The target is bacterial flavodoxin: MKIGLFYGTTSAATEEVANLIQENLESCEVELFDIYKEPLEKISEFENIIIGCPTWDIGLLQEDWRSKFDELDSIDFSNKKVAYFGCGDQHVYSGTFLDALGTLEEKITAKGGSTIGLWPVDGYSFDYSKAQKDDKFVGLGIDNDNEPELTEERVEAWCKQIESEFA

The starting antibody Fv, with each chain numbered sequentially: VH: QVQLVQSGAEVKKPGASVKVSCKASGYTFTDYLMHWVRQAPGQGLEWMGYIMPEDGLTKYAQNFQDRVTMTRDTSISTAYMELSRLRSDDTAVYYCARQEVVGVLEYIGYWGQGTTVTVSS VL: DIVMSQSPSSLSASVGDRVTITCKSSQSLFVPGLQLHKLAWYQQKPGKSPKLLIYWSIFLESGVPDRFSGSGSGTDFTLTISSLQPEDFATYYCQQYYSGRTFGQGTKLEIK

The predicted pose of the binder on its target:
């Protein structure tokens, strides 16, 4: 199974999680694309997509995603399954935790994308998130600032889930 | 200039429901969490839950989960708290209170005047 | 739920006294990203709404006199009033906002 993983990162944190996801999708061919270096048009080459974006400050998209946000309008996501992951700090930014995932998922769904990899909000301590729908986030939330010890098990469980949902 | 003005006192019988309103002014209603907190006579403060007015998402304290419903009407900047299956120990003053949701510092700085609910047979 | 325990339940003191109220949480309220704790202190006078005094365990809300101070770490927190004034006789509550919200049971500060 061929998967395109597109991520924006200001620090090494999102890239490190992207590498961990690639390692945990053992039966899949996962290609990593740093959207600063690579054109978003590469998304068109994949039916199975992973989107990675940290949330910063007051719920802002990461800079590279923000600068390329309108380019998503020219991409047809029909027949594409899209999974989301992102880093955030659930306590420092508890009112905007993972908001960038909600913003990206809303945009991509409007272009025909099918969201997979919904992840329970249970086990997180935040006040509000644009990424929450009912009892689930639209994707995987990683908090290396407060819960670094949970990252590996969260990624492992989520990867098993999305591998099944891509199939 | 921030004001939270609550509905008037209520007297209810056991088993009934009560719905308290909280009208907000002086700020953008949809940008802030609205909390509900109660205080029984001679007792401490008890957090009941909150609502995000923009989308109506709620979080309730565990011991109220089955009986509380929080709603809002953004067209009139008003939050509501409804408590069902009232008991005599639900007699309390009920407060609405606003929380910041933006930035690194979060606090509840603005409280309504309180609404007295008396539950008696 | 995080349980908050205050001590003492009540306290008698005179104008000019220094008083200390303690609060314990059932788990750490520490946020590594800011090196701060998600704890607030409120003052309430009879028949009035609560008033925020301190947030993040140590910061004074605007308009709160500097005779009030907060301290502590992890699970143990303290509110101190360095020299009591007549208007400080009230009930004081700690509150955690790390996960949900929980108030302590309150400390009633009475004039001696």
């Amino acid at each position: 199974m061929k998967i395109g993983l597109f991520y924006g990162t200001t620090s090494a944190a999102t890239e490190e999680v992207a590498n961990l996801i690639q390692e945990n999708l053992e039966s899949c061919e996962v290609e990593l694309f740093d959207i600063y270096k690579e054109p978003l048009e590469k998304i068109s080459e994949f039916e199975n997509i992973i989107i990675g974006c940290p949330t910063w400050d007051i719920g802002l998209l990461q800079e590279d995603w923000r600068s390329k946000f309108d380019e998503l309008d020219s991409i047809d996501f029909s027949n594409k399954k899209v999974a989301y992951f992102g880093c955030g700090d659930q306590h420092v930014y508890s009112g905007t935790f993972l908001d960038a995932l909600g913003t990206l998922e809303e945009k991509i769904t409007a272009k025909g994308g099918s969201t997979i990899g919904l992840w329970p909000v249970d086990g997180y301590s935040f006040d509000y998130s644009k990424a929450q729908k009912d009892d689930k986030f639209v994707g995987l939330g990683i908090d290396n600032d407060n819960e670094p010890e949970l990252t590996e098990e969260r990624v492992e469980a989520w990867c098993k889930q999305i591998e099944s949902e891509f199939a | 200039q921030v004001q939270l003005v609550q509905s008037g006192a209520e007297v209810k019988k056991p088993g009934a429901s009560v719905k308290v309103s909280c009208k907000a002014s002086g700020y953008t209603f949809t940008d802030y969490l609205m909390h509900w907190v109660r205080q029984a006579p001679g007792q401490g403060l008890e957090w009941m839950g909150y609502i995000m007015p923009e989308d109506g998402l709620t979080k309730y304290a565990q011991n109220f989960q089955d009986r509380v419903t929080m709603t809002r009407d953004t067209s009139i900047s008003t939050a509501y708290m409804e408590l069902s299956r009232l008991r005599s120990d639900d007699t309390a003053v009920y407060y609405c209170a606003r929380q910041e949701v933006v930035g690194v510092l979060e606090y509840i700085g603005y409280w309504g005047q309180g609404t007295t609910v008396t539950v008696s047979s | 739920d995080i349980v908050m325990s205050q001590s003492p339940s009540s306290l008698s003191a005179s104008v000019g006294d220094r008083v200390t109220i303690t609060c314990k949480s059932s788990q750490s309220l520490f946020v590594p990203g800011l090196q701060l704790h998600k704890l607030a202190w409120y003052q309430q006078k009879p028949g009035k709404s609560p008033k925020l005094l301190i947030y993040w365990s140590i910061f004074l809300e605007s308009g709160v006199p500097d005779r009030f101070s907060g301290s502590g770490s992890g699970t143990d927190f303290t509110l101190t009033i360095s020299s009591l004034q007549p208007e400080d006789f009230a009930t004081y509550y700690c509150q955690q906002y790390y996960s949900g919200r929980t108030f302590g049971q309150g400390t009633k500060l009475e004039i001696k």

All structures and binding effects described here are computed predictions rather than measurements.

## Variant 1

Heavy V102Y and light S99N replace a valine that packs against target I58 and a serine that hydrogen-bonds to target S125. The variant is a much poorer predicted binder than the starting design, which remains the reference. No reliable binding pose emerges; the larger tyrosine may crowd the interface, but either mutation could be responsible.

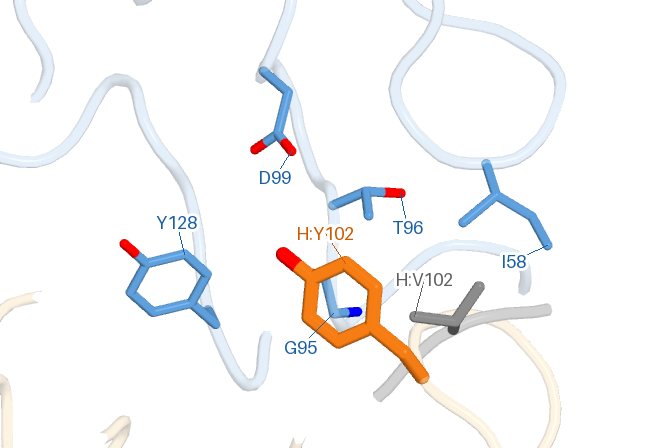
Heavy V102Y near target I58, G95 and T96, with the old side chain gray, the new one orange and target residues blue. Only one of the repeated predictions is pictured each time, with dashes for its possible hydrogen bonds; the text counts only contacts that most of the models share.

## Variant 2

Heavy M52D and light L34F alter hydrophobic contacts with target Y128 and V92, respectively. The pair is predicted to be strongly deleterious. The complex cannot be modelled with confidence, but aspartate is plausibly a poor substitute for methionine against an aromatic ring.

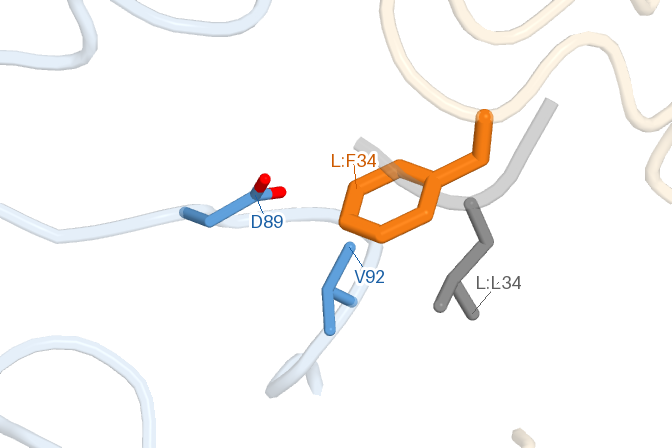
Light L34F, overlaid on the reference pose, with target D89 and V92.

## Variant 3

Heavy D55I/V102F changes the aspartate that hydrogen-bonds to and packs against target Y128, along with the valine on target I58. A much poorer predicted binder results, with no dependable pose. Isoleucine cannot form the side-chain hydrogen bond, and an aromatic ring at heavy 102 may again be too large.

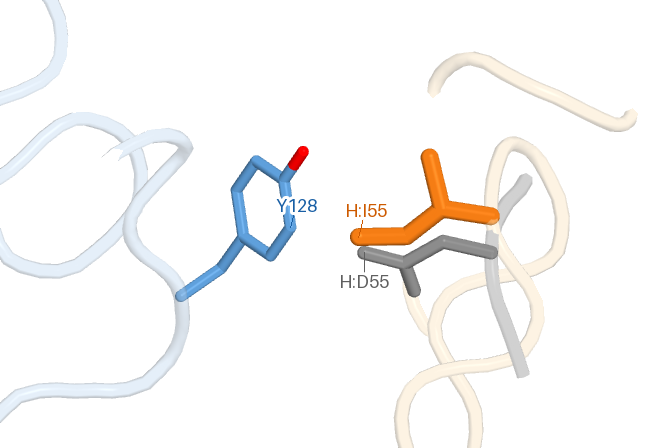
Heavy D55I with target Y128.

## Variant 4

Heavy D55M accompanies light R101N, replacing the partner of target Y128 and the arginine that forms a salt bridge with target D127. This combination is predicted to be highly deleterious, and its placement is uncertain. Neutral asparagine cannot pair charges with the target aspartate, so two polar anchors are probably lost together.

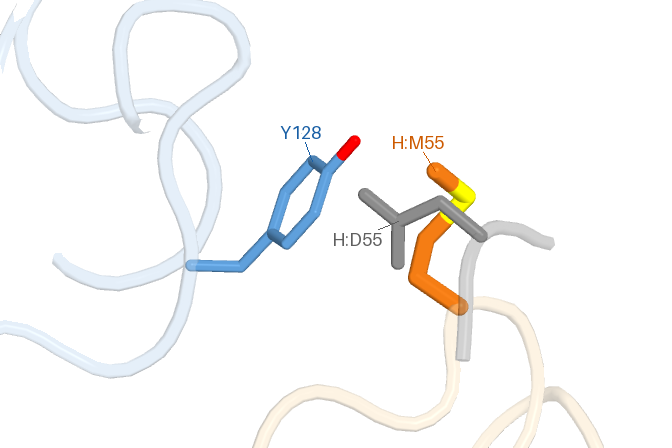
Heavy D55M with target Y128.

## Variant 5

Heavy Y50N and light K38N/S99Y change residues that hydrogen-bond to the target at the D127 backbone, the H91 backbone and S125, respectively. The variant is a far poorer predicted binder. Its contacts cannot be assigned, although the short asparagines may fail to span the distances that tyrosine and lysine cover.

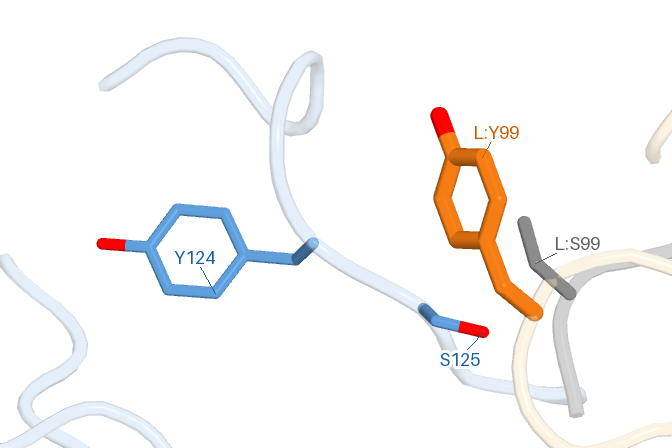
Light S99Y with target Y124 and S125.

## Variant 6

Heavy D55N/G103E neutralizes the aspartate at target Y128 and adds an acidic side chain to a glycine that grazes target I58 and V92. The predicted effect is strongly deleterious, and no clear pose is found. Glutamate may be unwelcome beside these nonpolar residues, or the aspartate's charge may matter.

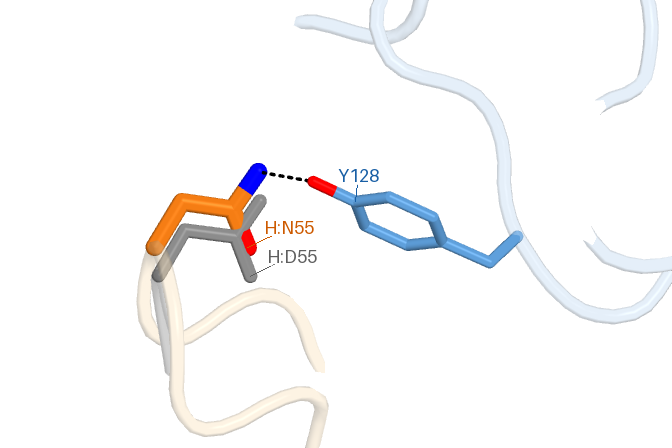
Heavy D55N with target Y128.

## Variant 7

Heavy D55L/E106T is combined with light K38H. In the reference, heavy D55 bonds to target Y128 and light K38 to the target H91 backbone, while heavy E106 bonds to target S94 but lies near the like-charged target D127. The set is predicted to be strongly deleterious. Without a trustworthy pose, lost hydrogen bonds are only a possible explanation.

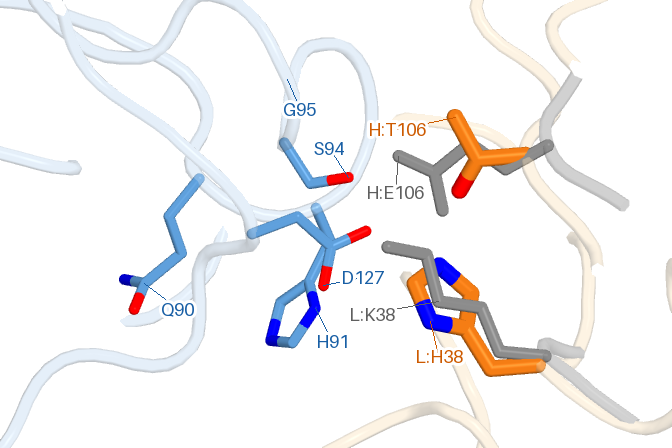
Heavy E106T and light K38H, overlaid on the reference pose, with target H91, S94 and D127.

## Variant 8

Heavy Q99Y and light S99D alter CDR3 residues that hydrogen-bond to target D127 and S125, respectively. The pair is predicted to be beneficial, and this variant becomes the reference. Heavy Y99 makes no persistent target contact, whereas light D99 keeps the bond to target S125 and adds packing. A carboxylate is a good acceptor for a serine's hydrogen bond, making the aspartate a plausible contributor, though it is not tested alone.

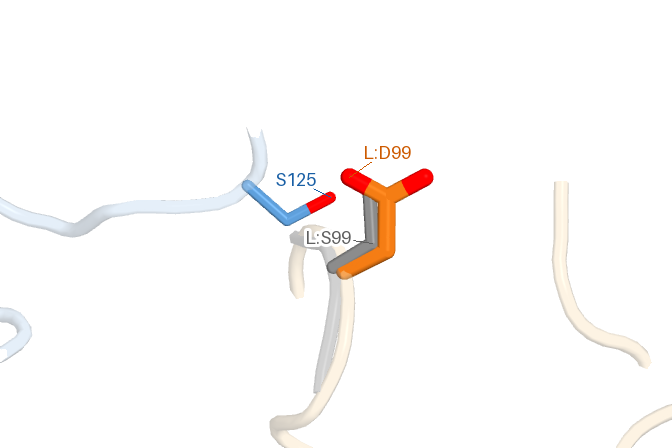
Light S99D with target S125.

## Variant 9

Heavy Y99Q/E106T and light L39V change three residues that lack stable target contacts in the new reference. The result is a better predicted binder and becomes the reference, retaining light D99.

Heavy Q99 regains its hydrogen bond to target D127, heavy T106 brushes target S94 and D127, and light V39 has no consistent contact. Elsewhere, heavy V104 gains packing on target I58, and light K38 gains a hydrogen bond to target H91. Removing a negative charge near target D127 may ease repulsion, but the mutations' shares cannot be separated, and the same threonine does not rescue variant 7.

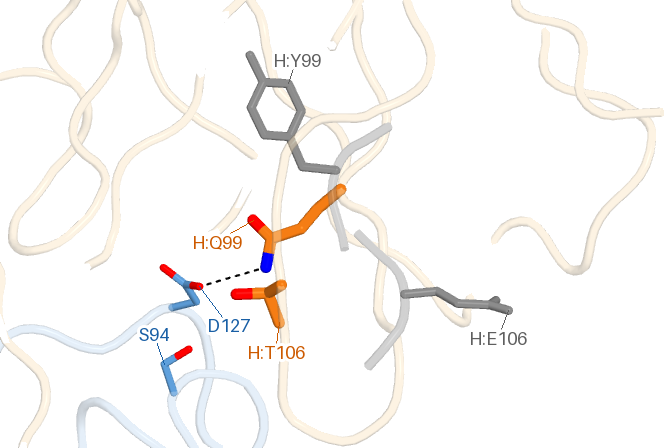
Heavy Y99Q/E106T with target S94 and D127, the previous binder overlaid on the new pose.

## Variant 10

Heavy L57Y/T106E enlarges a leucine lying against target Y128 and Q132 and restores glutamate where threonine brushes target S94 and D127. This is a much poorer predicted binder than variant 9. Heavy Y57 keeps the packing and hydrogen-bonds to target Q132, while heavy E106 bonds to the target G95 backbone. The glutamate is also close to target D127, so repulsion may outweigh the added bonds.

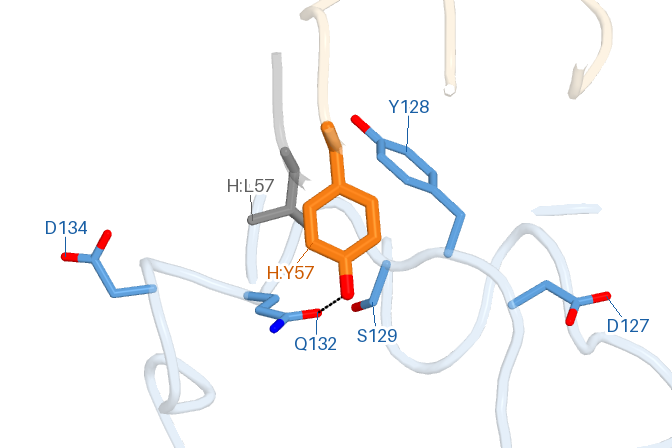
Heavy L57Y with target Y128, S129 and Q132.

## Variant 11

Heavy L57R replaces the same leucine on target Y128 and Q132, while light I58N/F59K changes CDR-L2 residues with no lasting target contact. Together they are predicted to be deleterious. Heavy R57 still packs against target Y128 and bonds to the backbone of target S129 and Q132. Other contacts shift, and heavy V104 loses target I58 and Y93, suggesting that new polar contacts do not repay lost hydrophobic packing.

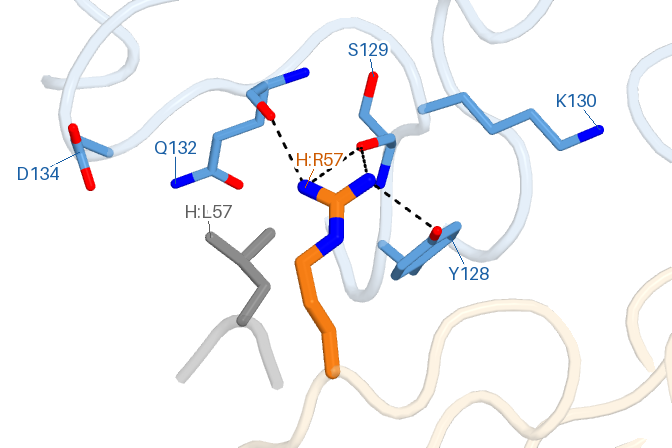
Heavy L57R with target Y128, S129 and Q132.

## Variant 12

Light D99Y/R101G replaces the hydrogen-bond partner of target S125 and the salt-bridge partner of target D127. The variant is a poorer predicted binder. Light Y99 touches the serine without bonding, and light G101 makes no stable contact. The heavy chain gains some contacts and loses others, but the missing light-chain polar interactions offer the simplest explanation.

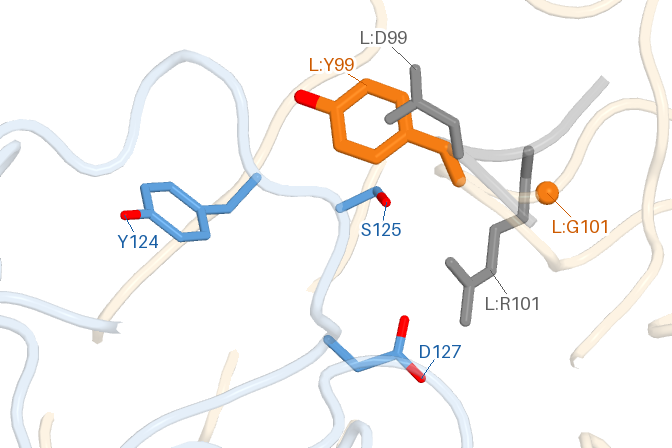
Light D99Y/R101G with target Y124, S125 and D127.

## Variant 13

Heavy L33F/G103F is joined by light P32S. Heavy L33 packs against target D127, heavy G103 grazes target I58, and light P32 skims target D145 and N146. The combination is predicted to be strongly deleterious.

Heavy F33 adds packing on target Y128 and light S32 bonds to the target D145 backbone, but heavy F103 finds no steady partner. Hydrogen bonds from heavy Q99 to target D127 and from light K38 to target H91 disappear, perhaps because the added bulk displaces neighbouring loops.

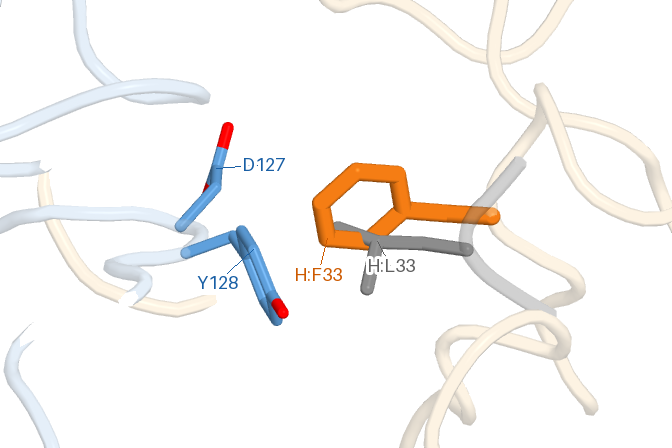
Heavy L33F with target D127 and Y128.

## Variant 14

Heavy Y50H/Q99R changes two hydrogen-bond partners of target D127, and light Y98L changes one of target H91. The predicted effect is deleterious. Heavy H50 preserves the tyrosine's contacts, but heavy R99 fails to engage the aspartate despite its complementary charge. Light L98 keeps its packing and gains a backbone bond to target S125. However, target H91 loses bonds from light positions 98 and 38, which probably contributes to the decline.

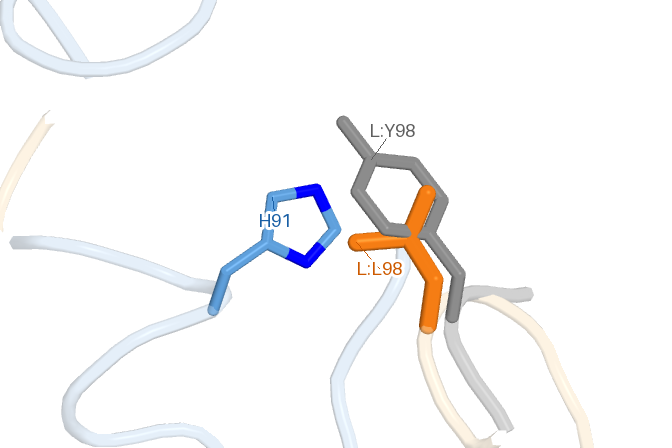
Light Y98L with target H91.

## Variant 15

Heavy D55T and light Y98W replace residues that both pack against and hydrogen-bond to target Y128 and H91, respectively. A far poorer predicted binder results, with no well-defined pose. Both new side chains can form hydrogen bonds, so the particular geometry or charge of the originals may be what matters.

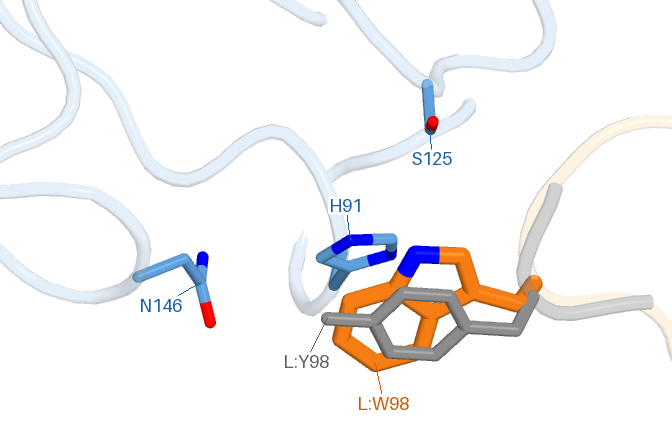
Light Y98W, overlaid on the reference pose, with target H91, S125 and N146.

## Variant 16

Heavy G103I and light L34F/D99M alter the glycine near target I58, the leucine on target V92 and the aspartate bonded to target S125. The set is predicted to be highly deleterious. The antibody docks differently, with heavy I103 on target W56, light F34 on target I58, and light M99 on target R66 and S67. The larger nonpolar residues may fit the original arrangement badly.

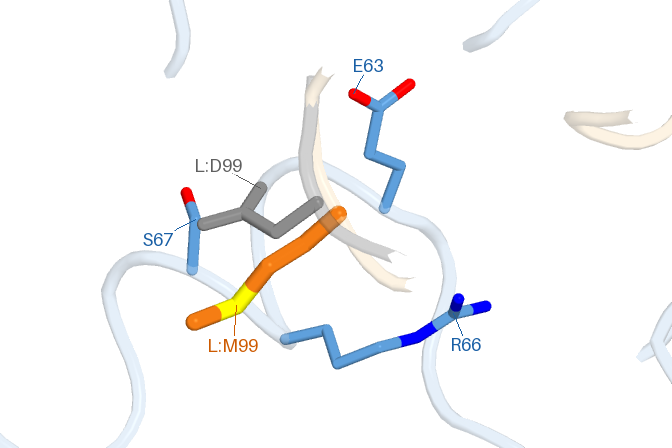
Light D99M with target E63, R66 and S67, the reference binder overlaid on the new pose.

## Variant 17

Heavy D55N and light P32G change the aspartate bonded to target Y128 and the proline that lightly touches target D145 and N146. This variant is a much poorer predicted binder and cannot be placed reliably. Asparagine may accept a weaker hydrogen bond, consistent with variant 6, while glycine may loosen CDR-L1.

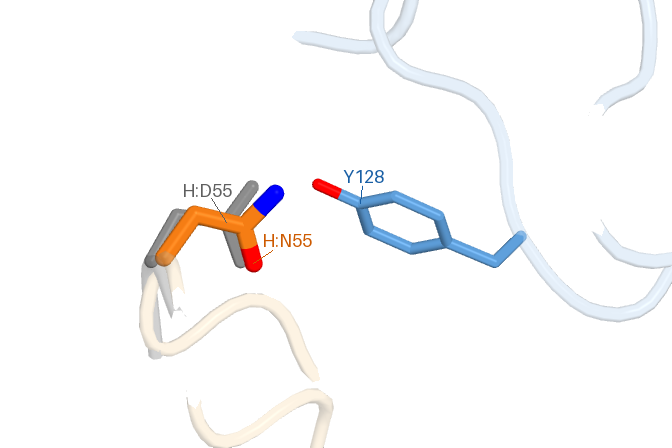
Heavy D55N, overlaid on the reference pose, with target Y128.

## What the predictions favor

Variant 9 is the best design overall, differing from the start by heavy E106T and light L39V/S99D. It is a far better predicted binder than the starting design, and its interface is modelled with moderate confidence.

Its sequence is: VH: QVQLVQSGAEVKKPGASVKVSCKASGYTFTDYLMHWVRQAPGQGLEWMGYIMPEDGLTKYAQNFQDRVTMTRDTSISTAYMELSRLRSDDTAVYYCARQEVVGVLTYIGYWGQGTTVTVSS VL: DIVMSQSPSSLSASVGDRVTITCKSSQSLFVPGLQLHKVAWYQQKPGKSPKLLIYWSIFLESGVPDRFSGSGSGTDFTLTISSLQPEDFATYYCQQYYDGRTFGQGTKLEIK

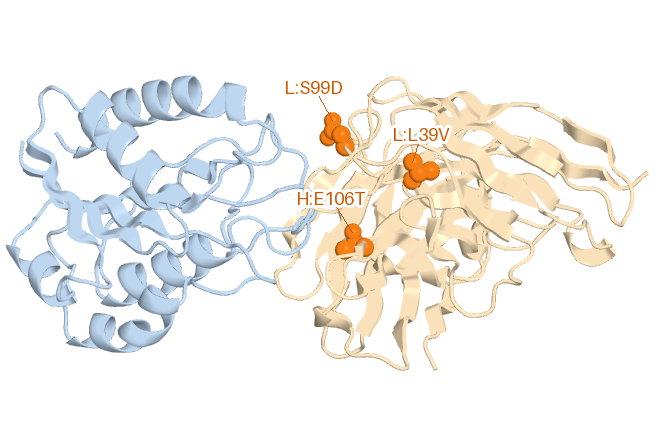
The final complex, with the target pale blue, the binder pale orange and side chains that differ from the start as orange spheres.

Around target D127, the predictions favor a salt bridge from light R101, hydrogen bonds from heavy Y50 and Q99, packing from heavy L33, and a small neutral residue at heavy 106. Target Y128 is best served by nonpolar heavy M52 and L57 together with the carboxylate of heavy D55. Every variant lacking that aspartate is a much poorer predicted binder, although each also carries other mutations.

Target H91 takes hydrogen bonds from light K38 and Y98 and packing from light V31, while target S125 pairs with the short, acidic light D99. Aliphatic side chains cover the nonpolar patch, with heavy V104 on target I58, V92 and Y93, and light L34 on target V92.

Since no mutation is tested alone, these preferences are inferences. The predictions argue against negative charge beside target D127, bulky residues at heavy 102 and 103, and trading the established bonds to target H91, D127 and Y128 for extra contacts elsewhere.